# Fitting a minibinder to CheW

A leucine on one strand of CheW lies beneath two helices of a designed minibinder, surrounded by small hydrophobic side chains and prolines. This CheW, our target, is a chemotaxis protein from Alicyclobacillus, and the binder has 84 residues. All structures and binding outcomes here come from computer models, with nothing measured.

Target sequence: MQYILCRPAGQVYAIAMDAVKSVERVGRLTKVPNTKPFVKGLMNLRGELTPVIDLAHFLELGKTLQSAQARVVVVESADVTLGLLVEYAREVREIADADLDKEDARSRNQAVRAVANVNGEAVGILDINYILDPTHGVITSTQKGA

Starting binder: SEEEARKEALEILLELIKKYGLDPPQSKAALTLFNLPFSDEDFKLSREEKEKALEEWLEELKPIMEDVMKEDEEEEEEEEEEEQ

Modelled complex:
Amino acid sequence: MQYILCRPAGQVYAIAMDAVKSVERVGRLTKVPNTKPFVKGLMNLRGELTPVIDLAHFLELGKTLQSAQARVVVVESADVTLGLLVEYAREVREIADADLDKEDARSRNQAVRAVANVNGEAVGILDINYILDPTHGVITSTQKGA
Amino acid sequence: SEEEARKEALEILLELIKKYGLDPPQSKAALTLFNLPFSDEDFKLSREEKEKALEEWLEELKPIMEDVMKEDEEEEEEEEEEEQ
Repeated sequence: MQYILCRPAGQVYAIAMDAVKSVERVGRLTKVPNTKPFVKGLMNLRGELTPVIDLAHFLELGKTLQSAQARVVVVESADVTLGLLVEYAREVREIADADLDKEDARSRNQAVRAVANVNGEAVGILDINYILDPTHGVITSTQKGA
Repeated sequence: SEEEARKEALEILLELIKKYGLDPPQSKAALTLFNLPFSDEDFKLSREEKEKALEEWLEELKPIMEDVMKEDEEEEEEEEEEEQ
């Protein structure tokens, strides 16, 4: 299956291409009040209001550095569309199902459904359906304020 | 439980979307933003308190969504004025 690779804070994650609606340049982001810190705001994509999150921040890896290479990977599941702000998203790779290690992936982060080794790098496979499911909207591995 | 509380809040949001007559761009954005959790304390509220909090949230969100959508319309209006 084909995956788009992204490198939030230098860690490599992959998104299945069948969940990807588009990959966009970063447009104007309008902040929305009363949202989690990783929510960057709303972006207008040809008449579609697309909420955007900082993927690195969401995964607790740091914050995405703004650059000309930054992209918004637009993912969709059911009737929900979300933009994932990443520092880089141009590489597409074929990863065979046999190369996916699904055991214990979710114990580190419920948004990660598998891990693969691609050219000596550990690649986390994002579970877009979990992230966009309204009954599971909060990632349980995210640190709560204490 | 948090899952039951989140499901109740979703039901309330869907009722408010119908009450306010939000069109698909606005209703999709509101539903997506709802999937990204806001304050954990909001899920512990009574149903009536959740409805009030969600209604206030939508009232704040709606003008923001309208402003984001208007950016393209303002460009079109400026082009028409230049033609006159």

Each variant is made from, and compared with, the working design, meaning the best one so far.

## Helices 2 and 4 over the target's strands

Problem: Binder Leu33, in helix 2, packs against target Val32 and Pro51, while Ile64, in helix 4, rests on target Pro33. Would changing Leu33 to Asn and Ile64 to Leu improve on the working design?

Solution: No, the prediction is a large setback, with no reliable binding pose. Putting a polar amide on a hydrophobic patch is a plausible cause, but the two edits cannot be separated.

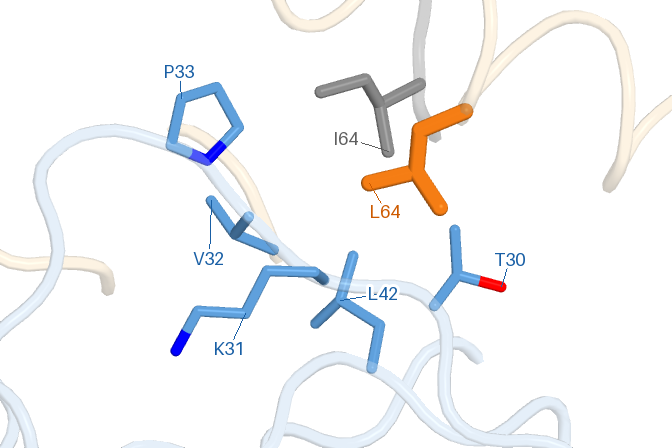
Ile64 to Leu near target Val32, Pro33 and Leu42, with the old side chain gray, the new one orange and target residues blue. Only one of the repeated predictions is pictured each time, with dashes for its possible hydrogen bonds; the discussion ignores those that don't recur across predictions.

Problem: Binder Met65, in helix 4, lies against target Leu49, the leucine beneath both helices. How would binding shift with Met65 to Arg?

Solution: It would likely weaken greatly, and the model finds no convincing placement. Methionine offers leucine a flexible, greasy surface, whereas arginine probably brings a charge that is costly to bury.

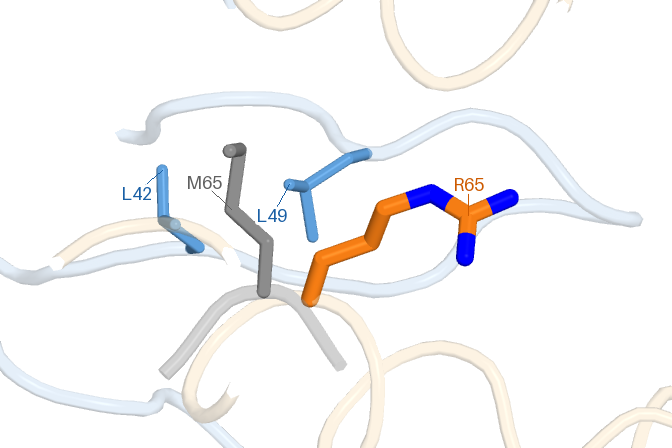
Met65 to Arg beside target Leu42 and Leu49.

## The rim and the adjoining core

Problem: Binder Glu3, in helix 1, only grazes target Thr135. Does Glu3 to Asn make the association less stable?

Solution: No, predicted stability is about the same. Asn3 has no lasting target contact. Elsewhere, binder Lys28 gains contacts with target Val80 and Thr81, while binder Leu10 leaves target Pro134. Position 3 seems too peripheral to matter much.

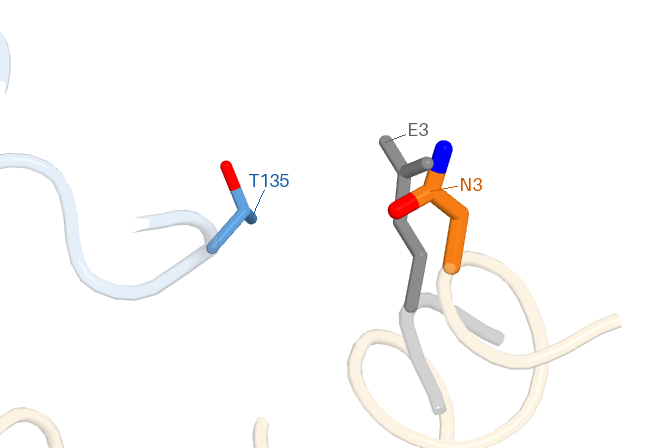
Glu3 to Asn near target Thr135.

Problem: Binder Glu71, in helix 4, forms a salt bridge with target Arg28. True or false: Glu71 to Lys would boost affinity.

Solution: False; predicted affinity stays level. Lys71 sets a positive charge near Arg28 without evident penalty, perhaps because surrounding water screens charges at this edge.

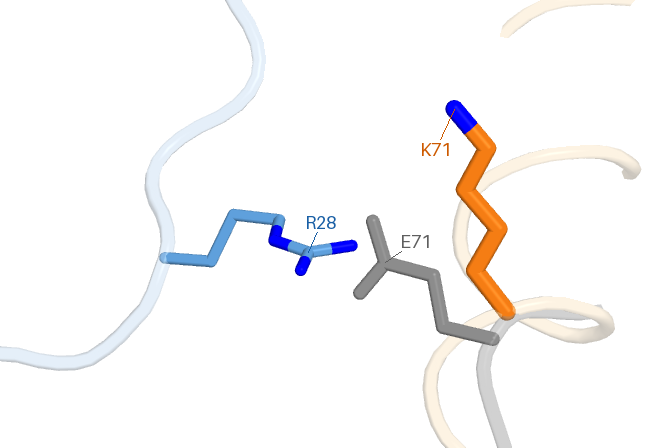
Glu71 to Lys beside target Arg28.

Problem: Binder Ala29, in helix 2, packs against target Leu49, and binder Ile64 against target Pro33. Is a variant with Ala29 to Arg and Ile64 to Gln worse at binding than the working design?

Solution: Yes, it is predicted to be far worse, and no dependable pose emerges. Arginine may not fit alanine's small space, and glutamine gives a proline ring a less hydrophobic partner. Either or both could be responsible.

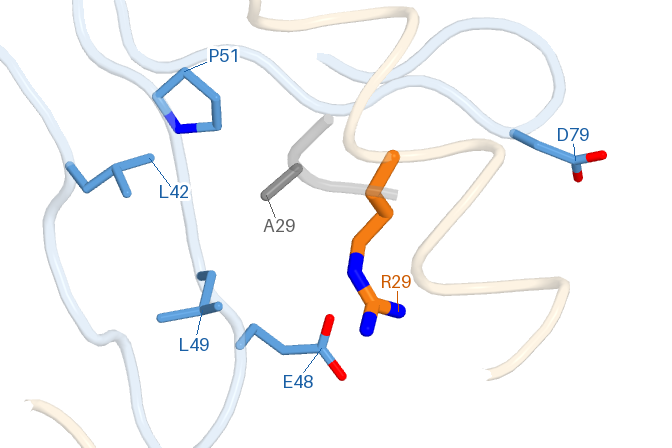
Ala29 to Arg near target Leu42, Leu49 and Pro51, with the variant laid onto the earlier design's pose.

Problem: Beside binder Glu71 and its salt bridge to target Arg28, binder Asp72 just brushes target Asn44. Would Glu71 to Arg with Asp72 to Glu be expected to raise or lower binding?

Solution: Neither; binding would likely be unchanged. Arg71 packs against Arg28 despite their like charges and hydrogen-bonds to target Thr30. The longer Glu72 packs against Asn44 and hydrogen-bonds to it. Such bonds may merely replace those made with water.

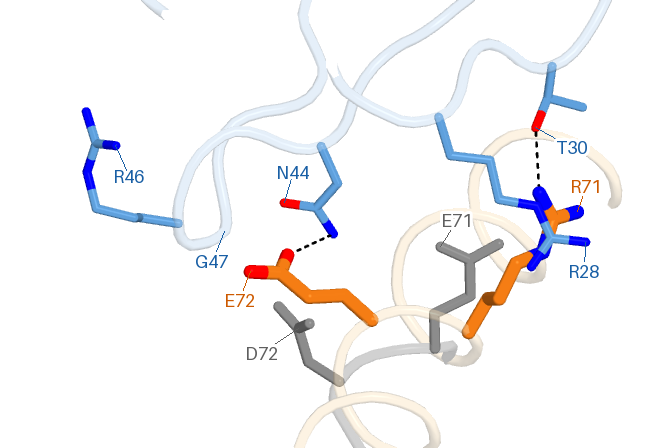
Glu71 to Arg and Asp72 to Glu near target Arg28, Thr30 and Asn44.

## Along helix 2 and across to helix 4

Problem: Binder Pro25, early in helix 2, lightly touches target Gly47 and Leu49. Would Pro25 to Gln give a better binder?

Solution: No, it is predicted to be a lateral change. Gln25 hydrogen-bonds to the backbone of Leu49, and binder Lys28 and Pro37 pick up target Asp79 and Thr35, respectively. The new bond may only offset the loss of proline's rigidity.

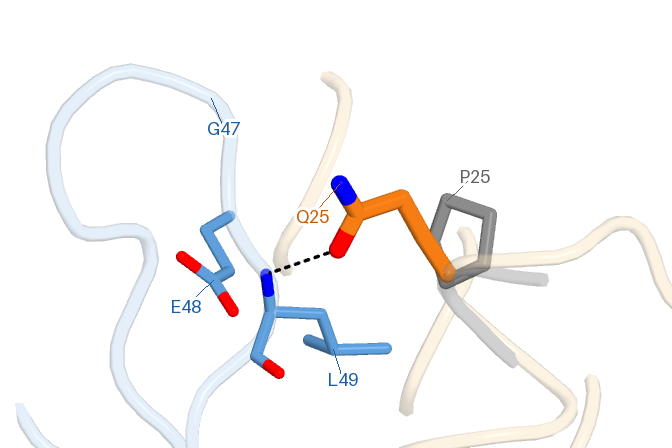
Pro25 to Gln beside target Gly47, Glu48 and Leu49.

Problem: Binder Thr32, in helix 2, packs against target Pro51, Val80 and Leu82 and hydrogen-bonds to the backbone of target Thr81. What would Thr32 to Val do to binding?

Solution: It would probably not shift. Val32 keeps Pro51 and Val80 but gives up Leu82 and the hydrogen bond, while binder Glu60 gains target Pro33. Valine has nearly threonine's shape, and its greater hydrophobicity may compensate for the missing hydroxyl. The working design retains threonine.

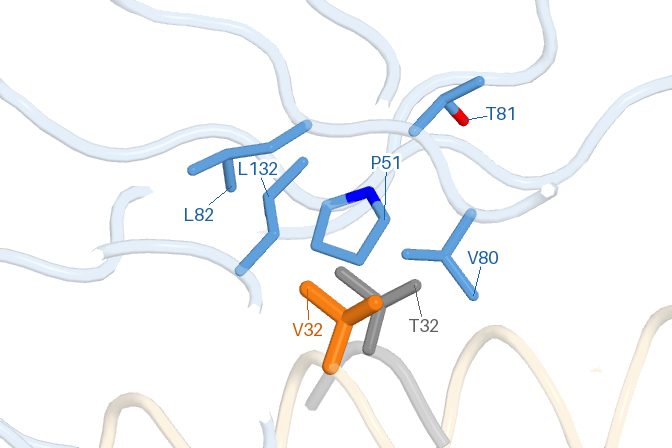
Thr32 to Val among target Pro51, Val80, Thr81 and Leu82.

Problem: In helix 4, binder Val68 packs against target Thr30, Asn44 and Leu49, and its backbone hydrogen-bonds to Asn44. Binder Met69 also touches Leu49. Do Val68 to Tyr and Met69 to Val together destabilize the association?

Solution: Yes, the modelled association is less stable, with no trustworthy pose. Tyrosine could overfill valine's space, and the shorter Val69 could fall short of Leu49, but neither edit is isolated.

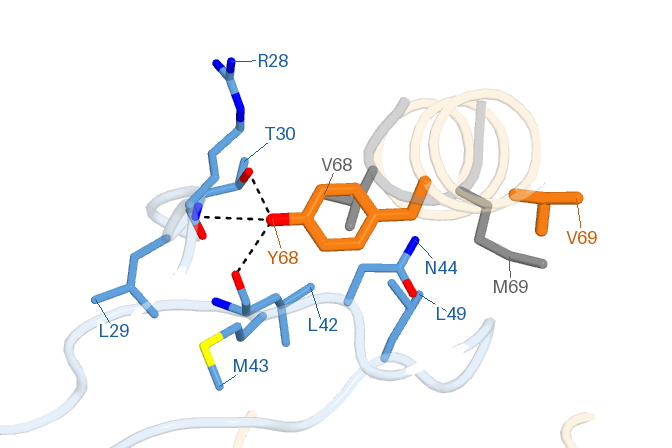
Val68 to Tyr and Met69 to Val near target Thr30, Asn44 and Leu49.

## The end of helix 2

Problem: Binder Pro37, at the end of helix 2, rests against target Lys36. True or false: Pro37 to Ala would increase affinity.

Solution: True, predicted affinity goes up, and this variant becomes the working design. Ala37 packs against target Thr35. Binder Leu36 gains a backbone-to-backbone hydrogen bond with target Lys36, binder Trp57 bonds to the backbone of target Pro33, and binder Leu33 reaches target Leu42. Binder Leu10 loses target Pro134, and binder Thr32 loses target Thr81 and Leu82. Removing the ring probably lets the backbone settle against the target's loop.

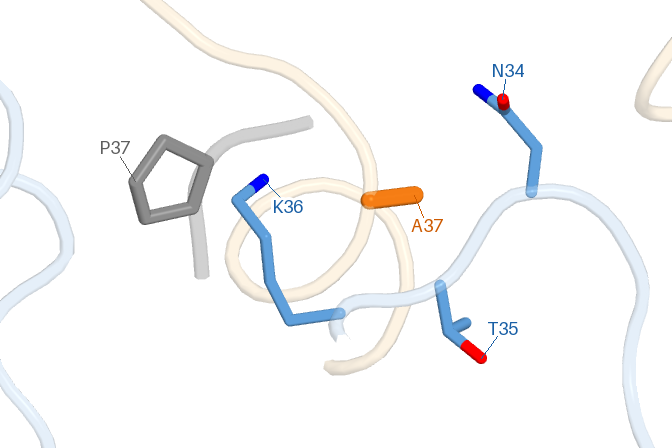
Pro37 to Ala near target Asn34, Thr35 and Lys36, with the old binder laid onto the new pose.

Problem: Binder Thr32 now packs against target Pro51 and Val80, and binder Ala37 against target Thr35. Does a variant with Thr32 to Val and Ala37 to Ser bind worse than the working design?

Solution: No, it is predicted to bind better, and both edits carry forward. Val32 adds target Leu132 to its partners, while Ser37 only skims target Asn34 and Thr35. Binder Asn35 gains target Gly137 and Val138, though binder Trp57 and Leu61 lose their contacts with target Pro33 and Val32. Valine alone was neutral earlier, so the gain may come from serine, from the pair, or from valine fitting the adjusted pose.

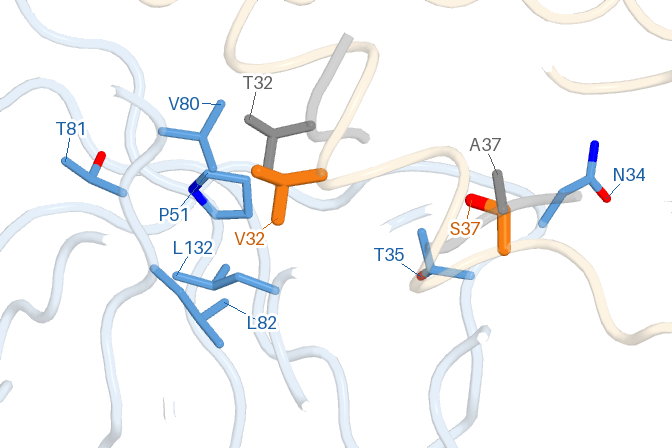
Thr32 to Val and Ala37 to Ser near target Asn34, Thr35, Pro51, Val80 and Leu132.

## The outer stretch of helix 4

Problem: Binder Glu71 still pairs with target Arg28. Would Glu71 to Gln be expected to raise or lower binding?

Solution: Neither, most likely. Gln71 packs against Arg28 and hydrogen-bonds to target Thr30, while binder Asn35 loses packing against target Gly137 and Val138. With negative, positive and neutral side chains faring alike, the salt bridge appears dispensable.

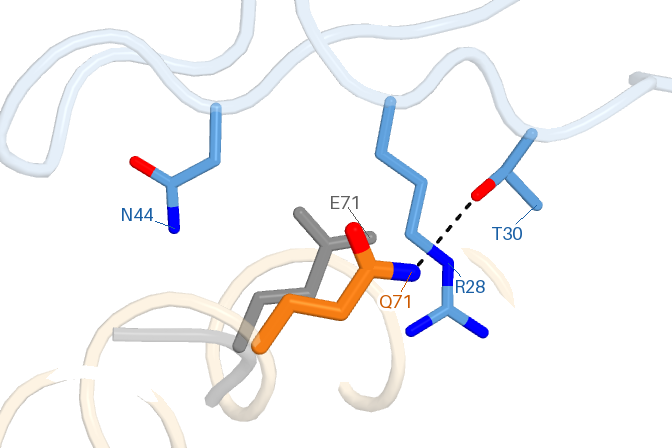
Glu71 to Gln near target Arg28, Thr30 and Asn44.

Problem: Binder Met69 packs against target Leu49, and its backbone here hydrogen-bonds to target Asn44. Would Met69 to Tyr improve on the working design?

Solution: No, the model calls it a sideways move. Tyr69 preserves both interactions; binder Arg6 gains target Thr135, and binder Asn35 loses packing against target Gly137. There seems to be room for a ring here, but no reward for one.

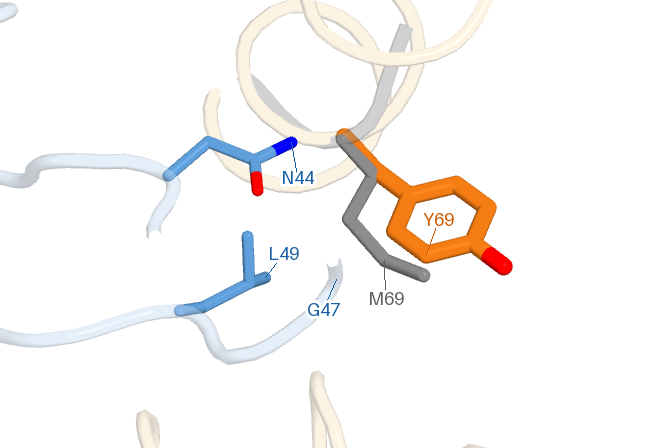
Met69 to Tyr near target Asn44, Gly47 and Leu49.

## Around the target's Pro134

Problem: Binder Phe34, in helix 2, makes only glancing contact with target Pro134. How would binding respond to Phe34 to His?

Solution: It would likely weaken. His34 holds no steady target contact, and binder Asn35 stops packing against target Val138. The more hydrophobic phenylalanine may support the local structure more than its light touch suggests.

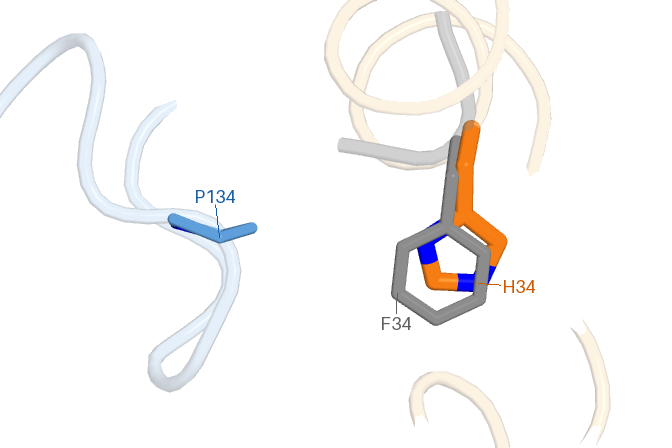
Phe34 to His beside target Pro134.

Problem: Binder Arg6, in helix 1, hydrogen-bonds to the backbone of target Pro134. Does Arg6 to Gln make the association less stable?

Solution: Yes, predicted stability falls. Gln6 keeps the bond and even packs against target Thr135, so the contacts do not explain the loss. Arginine's reach or charge may matter.

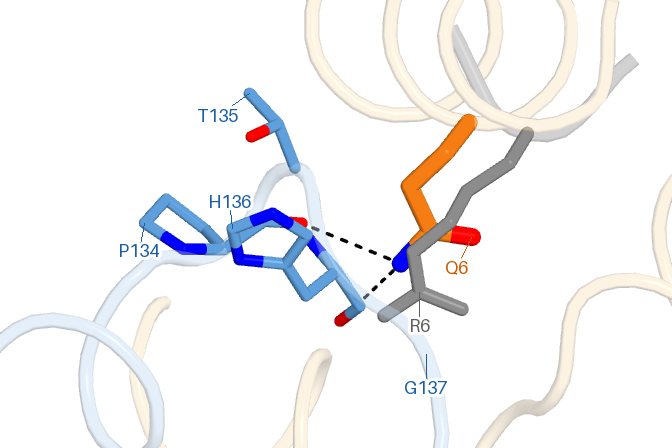
Arg6 to Gln near target Pro134, Thr135 and Gly137.

Problem: Binder Asn35, late in helix 2, hydrogen-bonds to the backbones of target Ile131, Gly137 and Val138 and packs against target Pro134, Gly137 and Val138. True or false: Asn35 to Pro would boost affinity.

Solution: True, computed affinity rises, and the edit is kept. Pro35 gives up those hydrogen bonds and packs against Pro134 and target Ile139. Binder Arg6 gains packing against target Thr135 and Gly137 and a bond to the Thr135 backbone, while binder Leu36 and Glu60 lose target Val138 and Pro33, respectively. A rigid, nonpolar ring may suit this patch better than an amide that must shed water to bind.

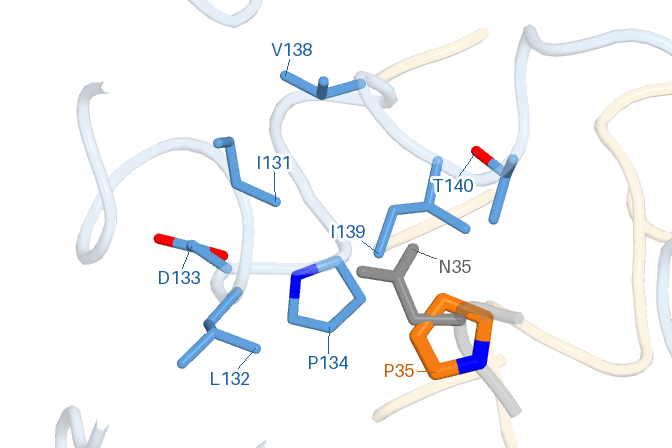
Asn35 to Pro near target Ile131, Pro134, Val138 and Ile139.

## What CheW wants from a binder

The best design carries Thr32 to Val, Asn35 to Pro and Pro37 to Ser. It is predicted to bind far better than the start, with a confidently modelled interface.

Final binder: SEEEARKEALEILLELIKKYGLDPPQSKAALVLFPLSFSDEDFKLSREEKEKALEEWLEELKPIMEDVMKEDEEEEEEEEEEEQ

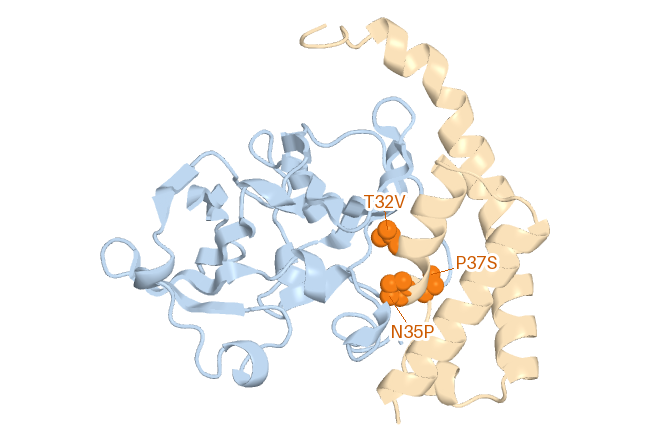
The whole final complex, with the target pale blue, the binder pale orange and side chains that differ from the start as orange spheres.

The predictions favor a close-fitting hydrophobic core. Binder Ala29, Met65, Val68 and Met69 cover target Leu49; binder Val32 and Leu33 meet target Pro51; and binder Ile64 rests on target Pro33. Binder Leu36 adds packing against target Val39, Ile53 and Ile139. Around target Pro134, the models prefer binder Phe34, Pro35 and Arg6, along with a small residue other than proline at binder position 37.

They argue against charge at binder position 65, histidine at 34 and glutamine at 6. Polar residues at 33 and 64, and bulky ones at 29 and 68, look risky, though these appear only in paired edits. Binder positions 3, 25, 71 and 72 tolerate the polar alternatives tried, tyrosine is accepted at 69, and extra hydrogen bonds at the rim bring no predicted gain.